Nanobody designs against terminal repeat-encoded protein

The target is terminal repeat-encoded protein, or possibly a single domain of it, with this sequence: MEISNNKTNITLNLKSKEMEEKVSFTEQSFKKFVKKFKLECYKIWDTFEPKPVSSFGNDYWEYYDRKYDNNGYLSLRKFGITIERPSLECPYFYKFNKVKAQTFIYDCEKLLKEKGE

The binder is a nanobody (VHH) of 115 residues, which starts as: QVQLQESGGGLVQPGGSLRLSCAASGSIADMLFLGWYRQPPGKQREWVATIDDDGDLDYADSVKGRFAISRDNAKNTVYLQMNDLKPEDTAVYYCNAPEYFGSSWGQGTQVTVSS

Backbone model:
């Protein structure tokens, strides 16, 4: 799974023909994914701090894609994500603005700090 | 909390060189990646260069070919070699290390490029 940026957004990209993909990680590969995600965030936002979800509309579970007039979706589980792109024609699977990236990373780091089961 | 301290800034003529250092109070092997940022006068802080724990390097377009980032894990230090300096490189330079739920920033070191 590739993490890309522009000056305003982070995108998750997979080579897939499906609408939805489930991505599983080991603990170590999840830690590396979170590192690389944070790296891209710090490259494009002059201030960036992870923060907990505080209200609807600022969470990372979904985003509206204006180009495709539909939502992308993200579900986070312990060392796994499920992502659904807004259209089969969409070249990326998911897109984050700053606030969604902040709340996503907070929850990712919370999972990394939890005790194992 | 890791404490970071930049050094090596100063006044230099256009075309000159400086080497910045960022000393960490603990092992940088526990830091996920380290980066250099700069804040020009009256402007927002901007990214300059990063080095990750795999040794992969990345640079802002404005400094490619002139700046080189490196790290020495045994000394807990990250460096920024700055060559062919230009007046537009004038800024306060900061190093940054991400941490869980935040990041650590240094206090900054002033670089002034002036004839």
């Amino acid at each position: 799974m590739e993490i890309s940026n522009n000056k305003t957004n982070i995108t998750l990209n997979l080579k897939s023909k499906e609408m939805e993909e489930k991505v599983s990680f080991t603990e170590q590969s999840f830690k590396k994914f979170v590192k690389k995600f944070k790296l891209e965030c710090y490259k494009i936002w002059d201030t960036f701090e992870p923060k907990p979800v505080s209200s609807f509309g600022n969470d990372y579970w979904e985003y509206y894609d204006r180009k495709y007039d539909n939502n992308g979706y993200l579900s986070l589980r312990k060392f796994g994500i499920t992502i659904e792109r807004p259209s089969l024609e969409c070249p990326y699977f998911y897109k984050f603005n700053k606030v969604k990236a902040q709340t996503f990373i907070y929850d990712c780091e919370k999972l990394l700090k939890e005790k194992g089961e | 909390q890791v404490q970071l301290q930049e050094s090596g800034g100063g006044l230099v003529q256009p075309g000159g060189s400086l080497r910045l250092s960022c000393a960490a109070s603990g092992s940088i092997a526990d830091m996920l990646f380290l980066g250099w940022y700069r804040q020009p006068p009256g402007k927002q802080r901007e990214w300059v260069a990063t080095i990750d724990d795999d040794g992969d390097l990345d640079y802002a377009d404005s400094v490619k070919g002139r700046f080189a980032i490196s790290r020495d894990n045994a000394k807990n230090t990250v460096y920024l070699q700055m060559n062919d300096l230009k007046p537009e490189d004038t800024a306060v330079y900061y190093c940054n290390a991400p941490e869980y739920f935040g990041s650590s920033w240094g206090q900054g070191t002033q670089v002034t490029v002036s004839s």

The site on the target comprises one helical stretch (K31, K35, K38, L39, Y42, K43), the loop after it (W45, D46, F48, E49, P50) and another helical stretch (Y106, E109, K110, L112, K113). Residues are numbered sequentially along each chain, without an antibody numbering scheme. All structures here are predicted, and all changes in binding are computed from them rather than measured. Each design makes its replacements in the parent, meaning the best nanobody so far.

The first design makes the replacement F33L in CDR1, where the phenylalanine rests against target L39 and Y42. This is predicted to diminish binding, and the starting nanobody remains the parent. The leucine touches target K35 and L39 but no longer Y42, so the shorter reach of its side chain may be the cost.

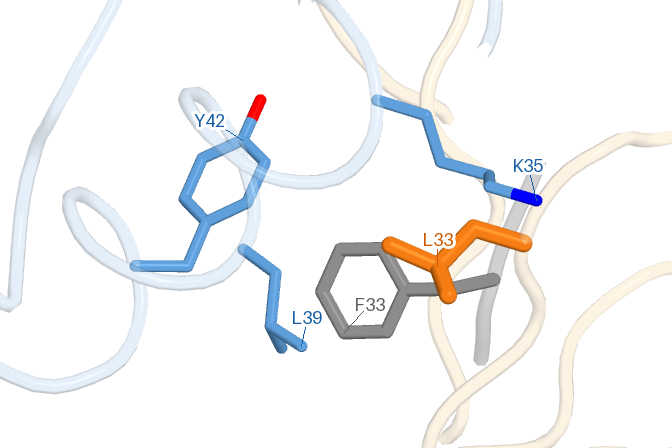
F33L beside target K35, L39 and Y42, with the old side chain in gray, the new one in orange and target residues in blue. Only one of the repeated predictions is pictured each time, with dashes for its possible hydrogen bonds; a bond that most other predictions lack is treated as absent in the text.

The next design pairs A29S in CDR1 with G102R in CDR3. A29 has no consistent contact with the target, while G102 hydrogen-bonds through the backbone to target K38 and Y42. Predicted binding is improved, and this design becomes the parent. S29 also makes no lasting contact, and R102 only grazes target Y42, E49 and P50. Elsewhere, binder D52 and D54 gain salt bridges to target K35, and binder Y37 hydrogen-bonds to the backbone of target Y42. The interface may have settled differently, but this design cannot divide the credit between its replacements.

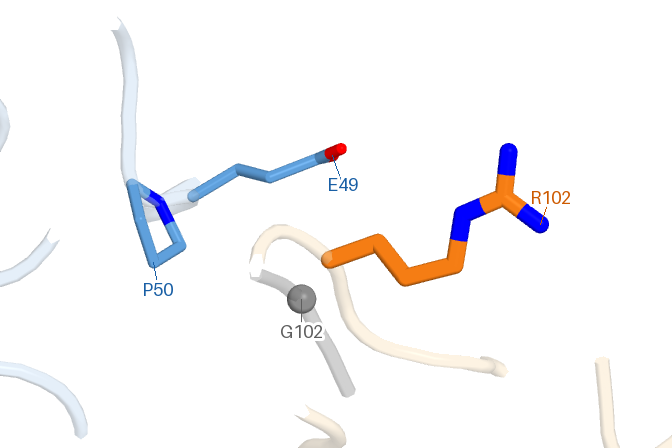
G102R with target E49 and P50.

P98L replaces a CDR3 proline that lies against target Y42. It is predicted to boost binding greatly and is carried forward with A29S and G102R. Leucine keeps the contact with Y42, plausibly covering the ring better while freeing the backbone from proline's constraint. Binder F33 shifts from target K38 and Y42 to K35, and binder Y37 loses its new hydrogen bond. Binder R45 now meets target D46, and binder D53 gains a salt bridge to target K31.

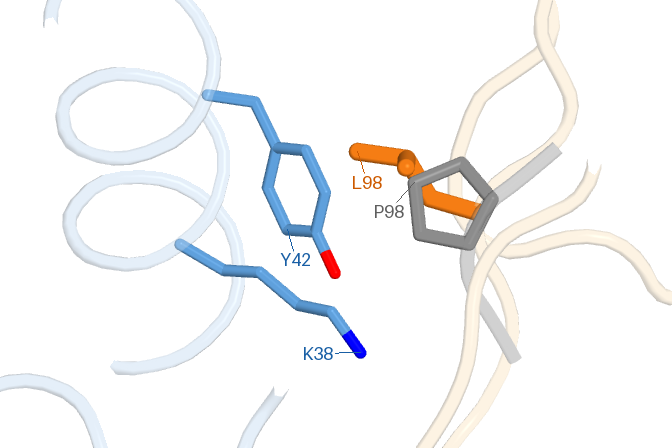
P98L with target K38 and Y42.

Y100N changes the CDR3 tyrosine that sits against target E109, L112 and K113. Predicted binding is sharply reduced, so the parent is kept. The variant cannot be placed on the target with confidence, which leaves its contacts unknown. A small polar amide is probably a poor substitute for a ring that can cover a leucine and the carbon stems of charged side chains.

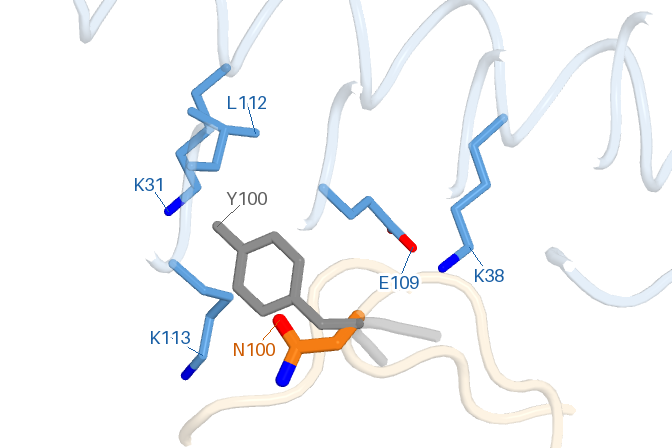
Y100N, laid onto the parent's pose, with target K31, K38, E109, L112 and K113.

At the neighboring position, F101I replaces a phenylalanine that nestles among target Y106, E109, K110 and K113 and makes a backbone hydrogen bond to E109. This is predicted to diminish binding greatly, and the parent stays. No reliable bound arrangement emerges. Isoleucine is also hydrophobic, so the result suggests that this spot needs the size or flat shape of the ring.

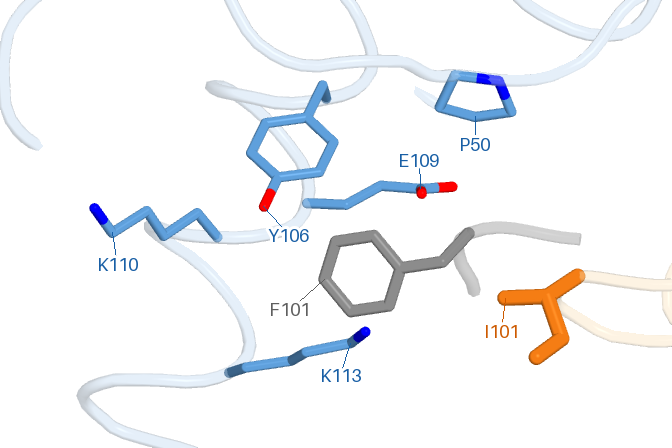
F101I with target P50, Y106, E109, K110 and K113.

Another design combines F33E and E99W. In the parent, F33 contacts target K35 and L39, and E99 in CDR3 has a backbone hydrogen bond to target K38. Predicted binding is much reduced, and neither replacement is kept. W99 retains the hydrogen bond, while E33 touches only L39. A carboxylate against a leucine is a likely penalty, although the bulky tryptophan could also contribute.

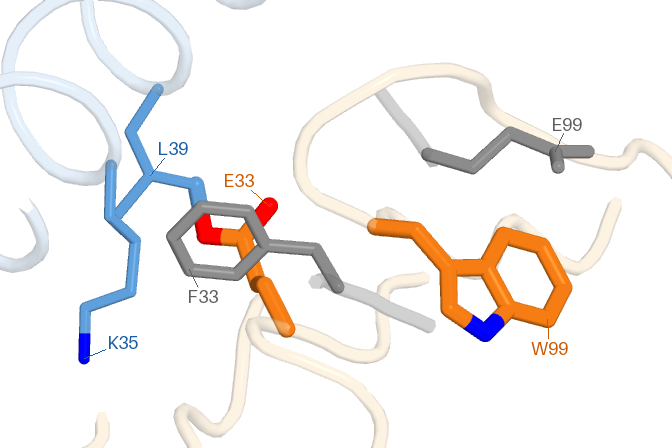
F33E, from the design that also carries E99W, with target K35 and L39.

F33L now returns on the current parent, in which the phenylalanine leans on target K35 and L39. Predicted binding is essentially unchanged, and the parent keeps F33. Leucine reaches the same residues, and binder W47 picks up a contact with target L39. The same replacement was costly in the starting nanobody, perhaps because the ring there had a contact with target Y42 to lose. The effect of a replacement can depend on the rest of the binder.

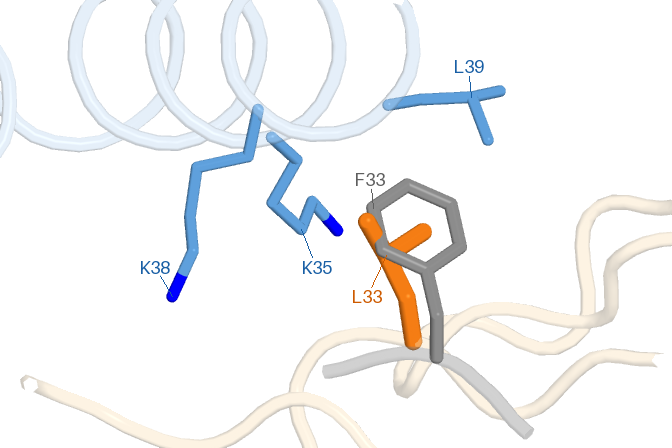
F33L with target K35, K38 and L39.

S103I alters a CDR3 serine that touches target Y42 and hydrogen-bonds to target E49 through both backbone and side chain. It is predicted to diminish binding severely and is set aside. Isoleucine still meets Y42, but the bonds to E49 are gone. Binder D53 also loses its salt bridge to target K31, and binder E99 its bond to target K38. A small hydroxyl seems to suit the edge of this target loop better than a branched hydrocarbon.

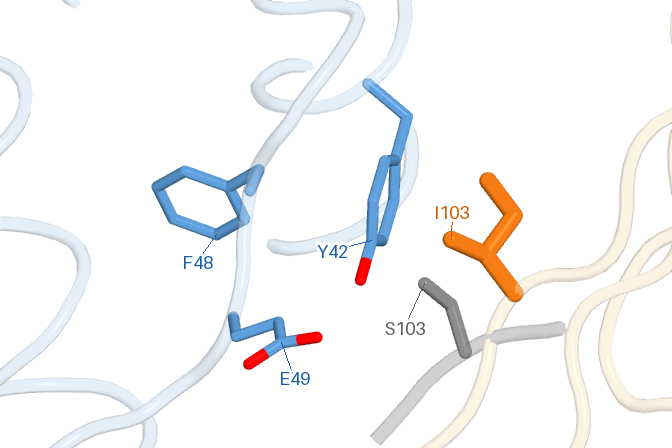
S103I with target Y42, F48 and E49.

The pair L98P and S103G changes a leucine resting on target Y42 and the serine that contacts both Y42 and target E49. Predicted binding is greatly reduced, leaving the parent in place. Proline still touches Y42, but glycine only brushes Y42 and E49. Binder F33 returns to target K38 and Y42, and the contacts of binder R45 with target D46 and binder D53 with target K31 disappear. Undoing P98L and removing the serine hydroxyl could each account for part of the loss.

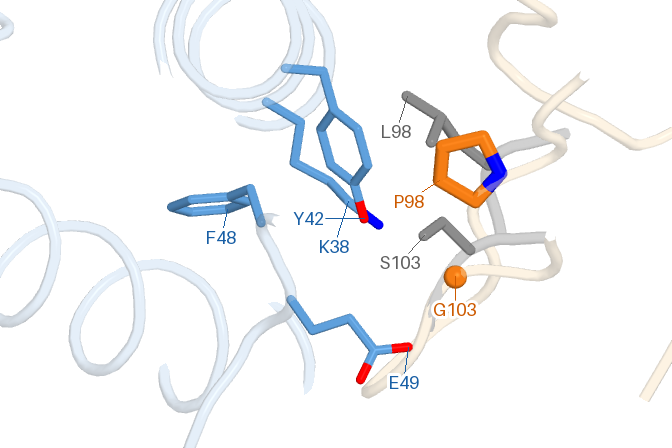
S103G and L98P with target K38, Y42, F48 and E49.

In CDR2, T50P replaces a threonine lying against target L39. This is predicted to diminish binding substantially, and T50 is retained. Proline keeps the L39 contact, but binder D52 loses its hold on target K35 and binder R45 leaves target D46. Binder D58 gains a salt bridge to target K43 while coming close to the like charge of target E40. Proline, which lacks a backbone NH, may distort the strand leading into the CDR2 loop.

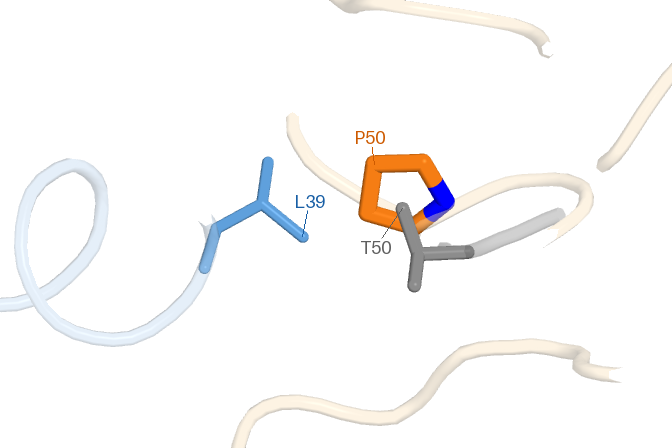
T50P with target L39.

L32I is next combined with L98P. L32 in CDR1 only skims target K31, K35, K38 and E109, whereas L98 sits on target Y42. Predicted binding is strongly reduced, and the parent is unchanged. I32 fits more closely against K35 and K38, and P98 still meets Y42. Binder F33 again moves to target K38 and Y42, while binder R45 and D53 lose target D46 and K31, respectively. This largely reverses the shifts seen with P98L and makes proline the likelier cause, though L32I is not tested alone.

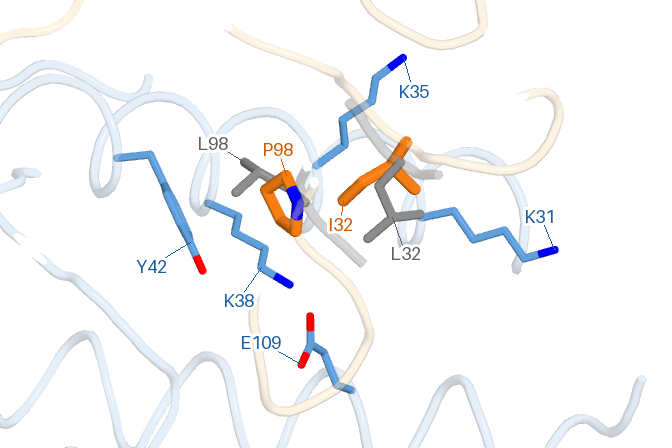
L32I and L98P with target K31, K35, K38, Y42 and E109.

R102K and S103N change adjacent CDR3 residues. The arginine lightly touches target K38, Y42, E49 and P50, and the serine lies on Y42 and bonds to E49. Together the replacements are predicted to diminish binding greatly, so both are dropped. K102 grazes only K38, and N103 contacts and hydrogen-bonds to Y42 with no bond to E49. Keeping a positive charge and a polar side chain is apparently not enough, possibly because neither engages E49.

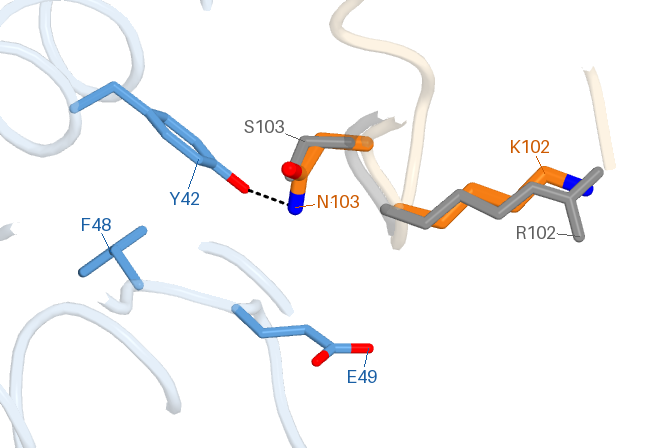
S103N and R102K with target Y42, F48 and E49.

Y100S and F101L together replace the rings that cover target Y106, E109, K110, L112 and K113. Predicted binding is drastically reduced, and the parent stands. The complex has no dependable predicted arrangement. The two effects cannot be separated, but the result agrees with the single replacements at these positions, where giving up either ring was costly.

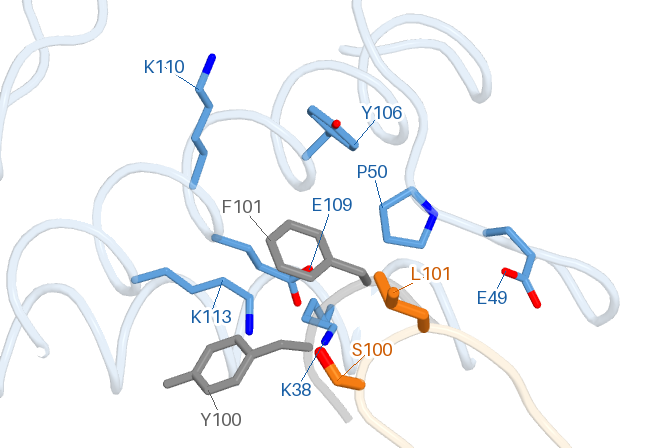
F101L and Y100S with target K38, E49, P50, Y106, E109, K110 and K113.

T50F puts an aromatic ring in place of the threonine beside target L39. It is predicted to diminish binding by a wide margin and is not adopted. F50 still touches L39, binder R45 loses target D46, and binder D58 gains a salt bridge to target K43. These contacts do not readily explain so large a loss, though the ring may be too bulky for the space.

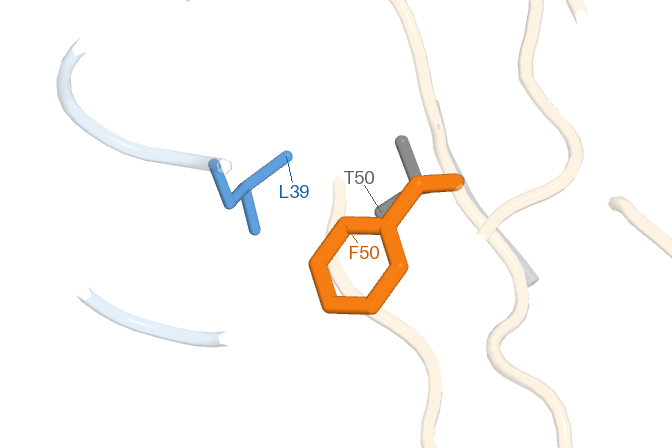
T50F with target L39.

L98A shortens the side chain that rests on target Y42 to a methyl group. Predicted binding is reduced, and L98 stays. Alanine hardly reaches Y42, and binder F33 moves from target K35 to K38 and Y42, as it does with proline at 98. Since alanine also lifts proline's backbone constraint, the leucine side chain itself probably supplies part of the benefit of P98L.

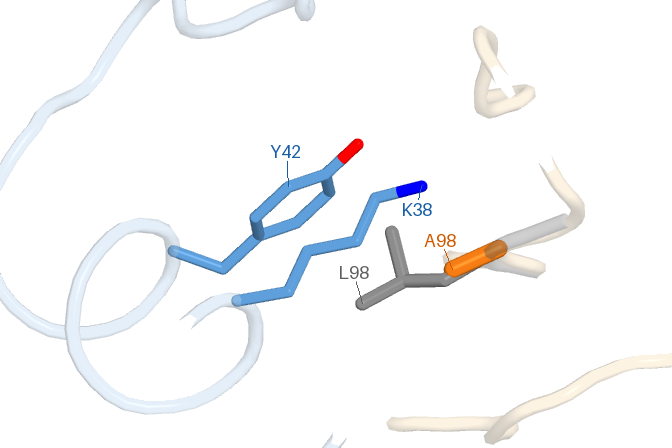
L98A with target K38 and Y42.

R102G restores the original glycine in place of an arginine with only glancing contacts to target K38, Y42, E49 and P50. This is predicted to diminish binding sharply, so the arginine is kept. The variant has no well-defined position on the target. Because S29 is still present, the result shows that R102 matters to the prediction in this parent. Its sparse contacts do not explain why, but it may steady CDR3 or offer a favorable charge near E49.

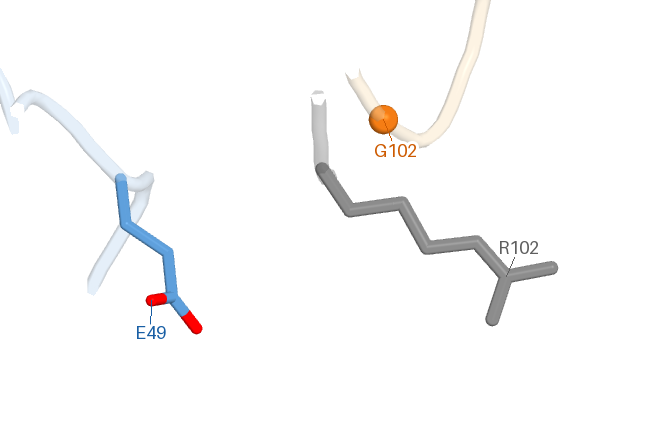
R102G with target E49.

F33R brings a positive charge to the position that contacts target K35 and L39. Predicted binding is heavily reduced, and the parent is retained. The modelled placement is too uncertain to give contacts. Arginine would face both a like-charged lysine and a nonpolar leucine, which fits the idea that this position prefers a hydrophobic side chain.

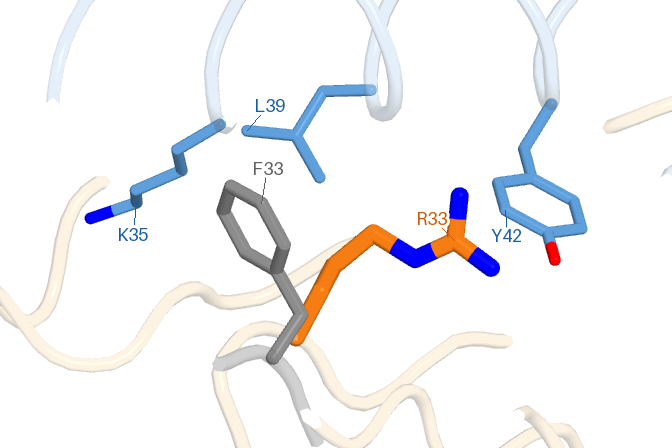
F33R with target K35, L39 and Y42.

D53E lengthens a CDR2 aspartate that forms salt bridges with target K31 and K35. Predicted binding is about the same, and the parent keeps D53. Glutamate preserves both bridges, although binder D52 no longer lies as snugly against K35. The flexible lysines can presumably adjust to either length of acid.

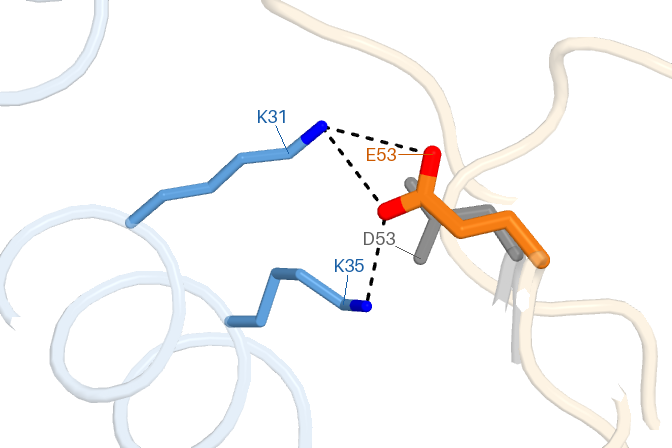
D53E with target K31 and K35.

E99R and S103V replace the glutamate with a backbone hydrogen bond to target K38 and the serine that contacts target Y42 and E49. The pair is predicted to diminish binding greatly, and the parent stays. No trustworthy arrangement of the complex is found. Arginine may be repelled by K38 and valine has no hydroxyl to offer E49, but their separate shares are unknown.

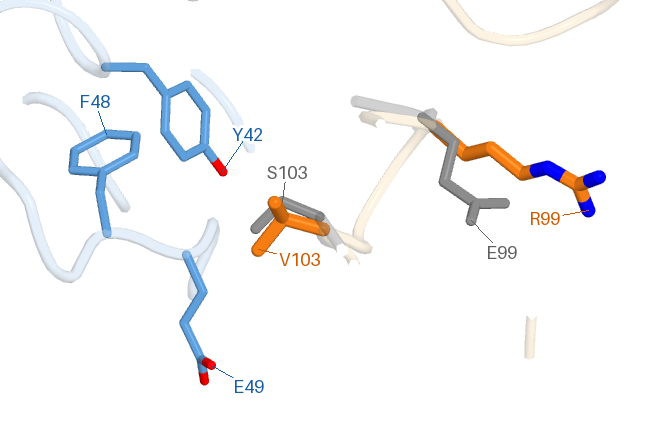
S103V and E99R with target Y42, F48 and E49.

The best design overall carries A29S, P98L and G102R. Its modelled interface is confident, and its predicted binding is greatly improved over the start. Its sequence is: QVQLQESGGGLVQPGGSLRLSCAASGSISDMLFLGWYRQPPGKQREWVATIDDDGDLDYADSVKGRFAISRDNAKNTVYLQMNDLKPEDTAVYYCNALEYFRSSWGQGTQVTVSS

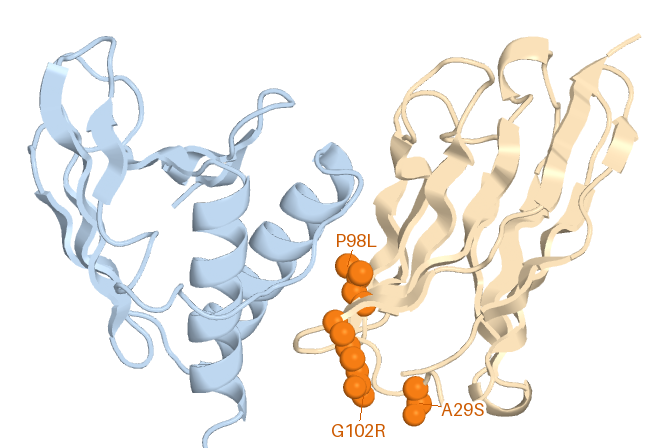
The whole final complex, with the target in pale blue, the binder in pale orange and side chains that differ from the start as orange spheres.

Against this target, the predictions favor a binder whose CDR3 carries much of the interface. They favor aromatic rings at binder positions 100 and 101 over the target helix from Y106 to K113, leucine at 98 on target Y42, and serine at 103 bonding to target E49. Arginine is preferred to glycine at 102 despite its light contacts, while any contribution from S29 is unresolved.

On the other target helix, the predictions favor a hydrophobic residue at binder position 33, where leucine matches phenylalanine in the best design, and the compact threonine at 50 beside target L39. Acidic residues at binder positions 52 to 54 complement target K31 and K35, with either aspartate or glutamate serving at 53. The changes they disfavor are smaller, nonaromatic residues at 100 or 101, proline or alanine at 98, loss of the serine at 103, proline or phenylalanine at 50, and a charge at 33, most clearly a positive one.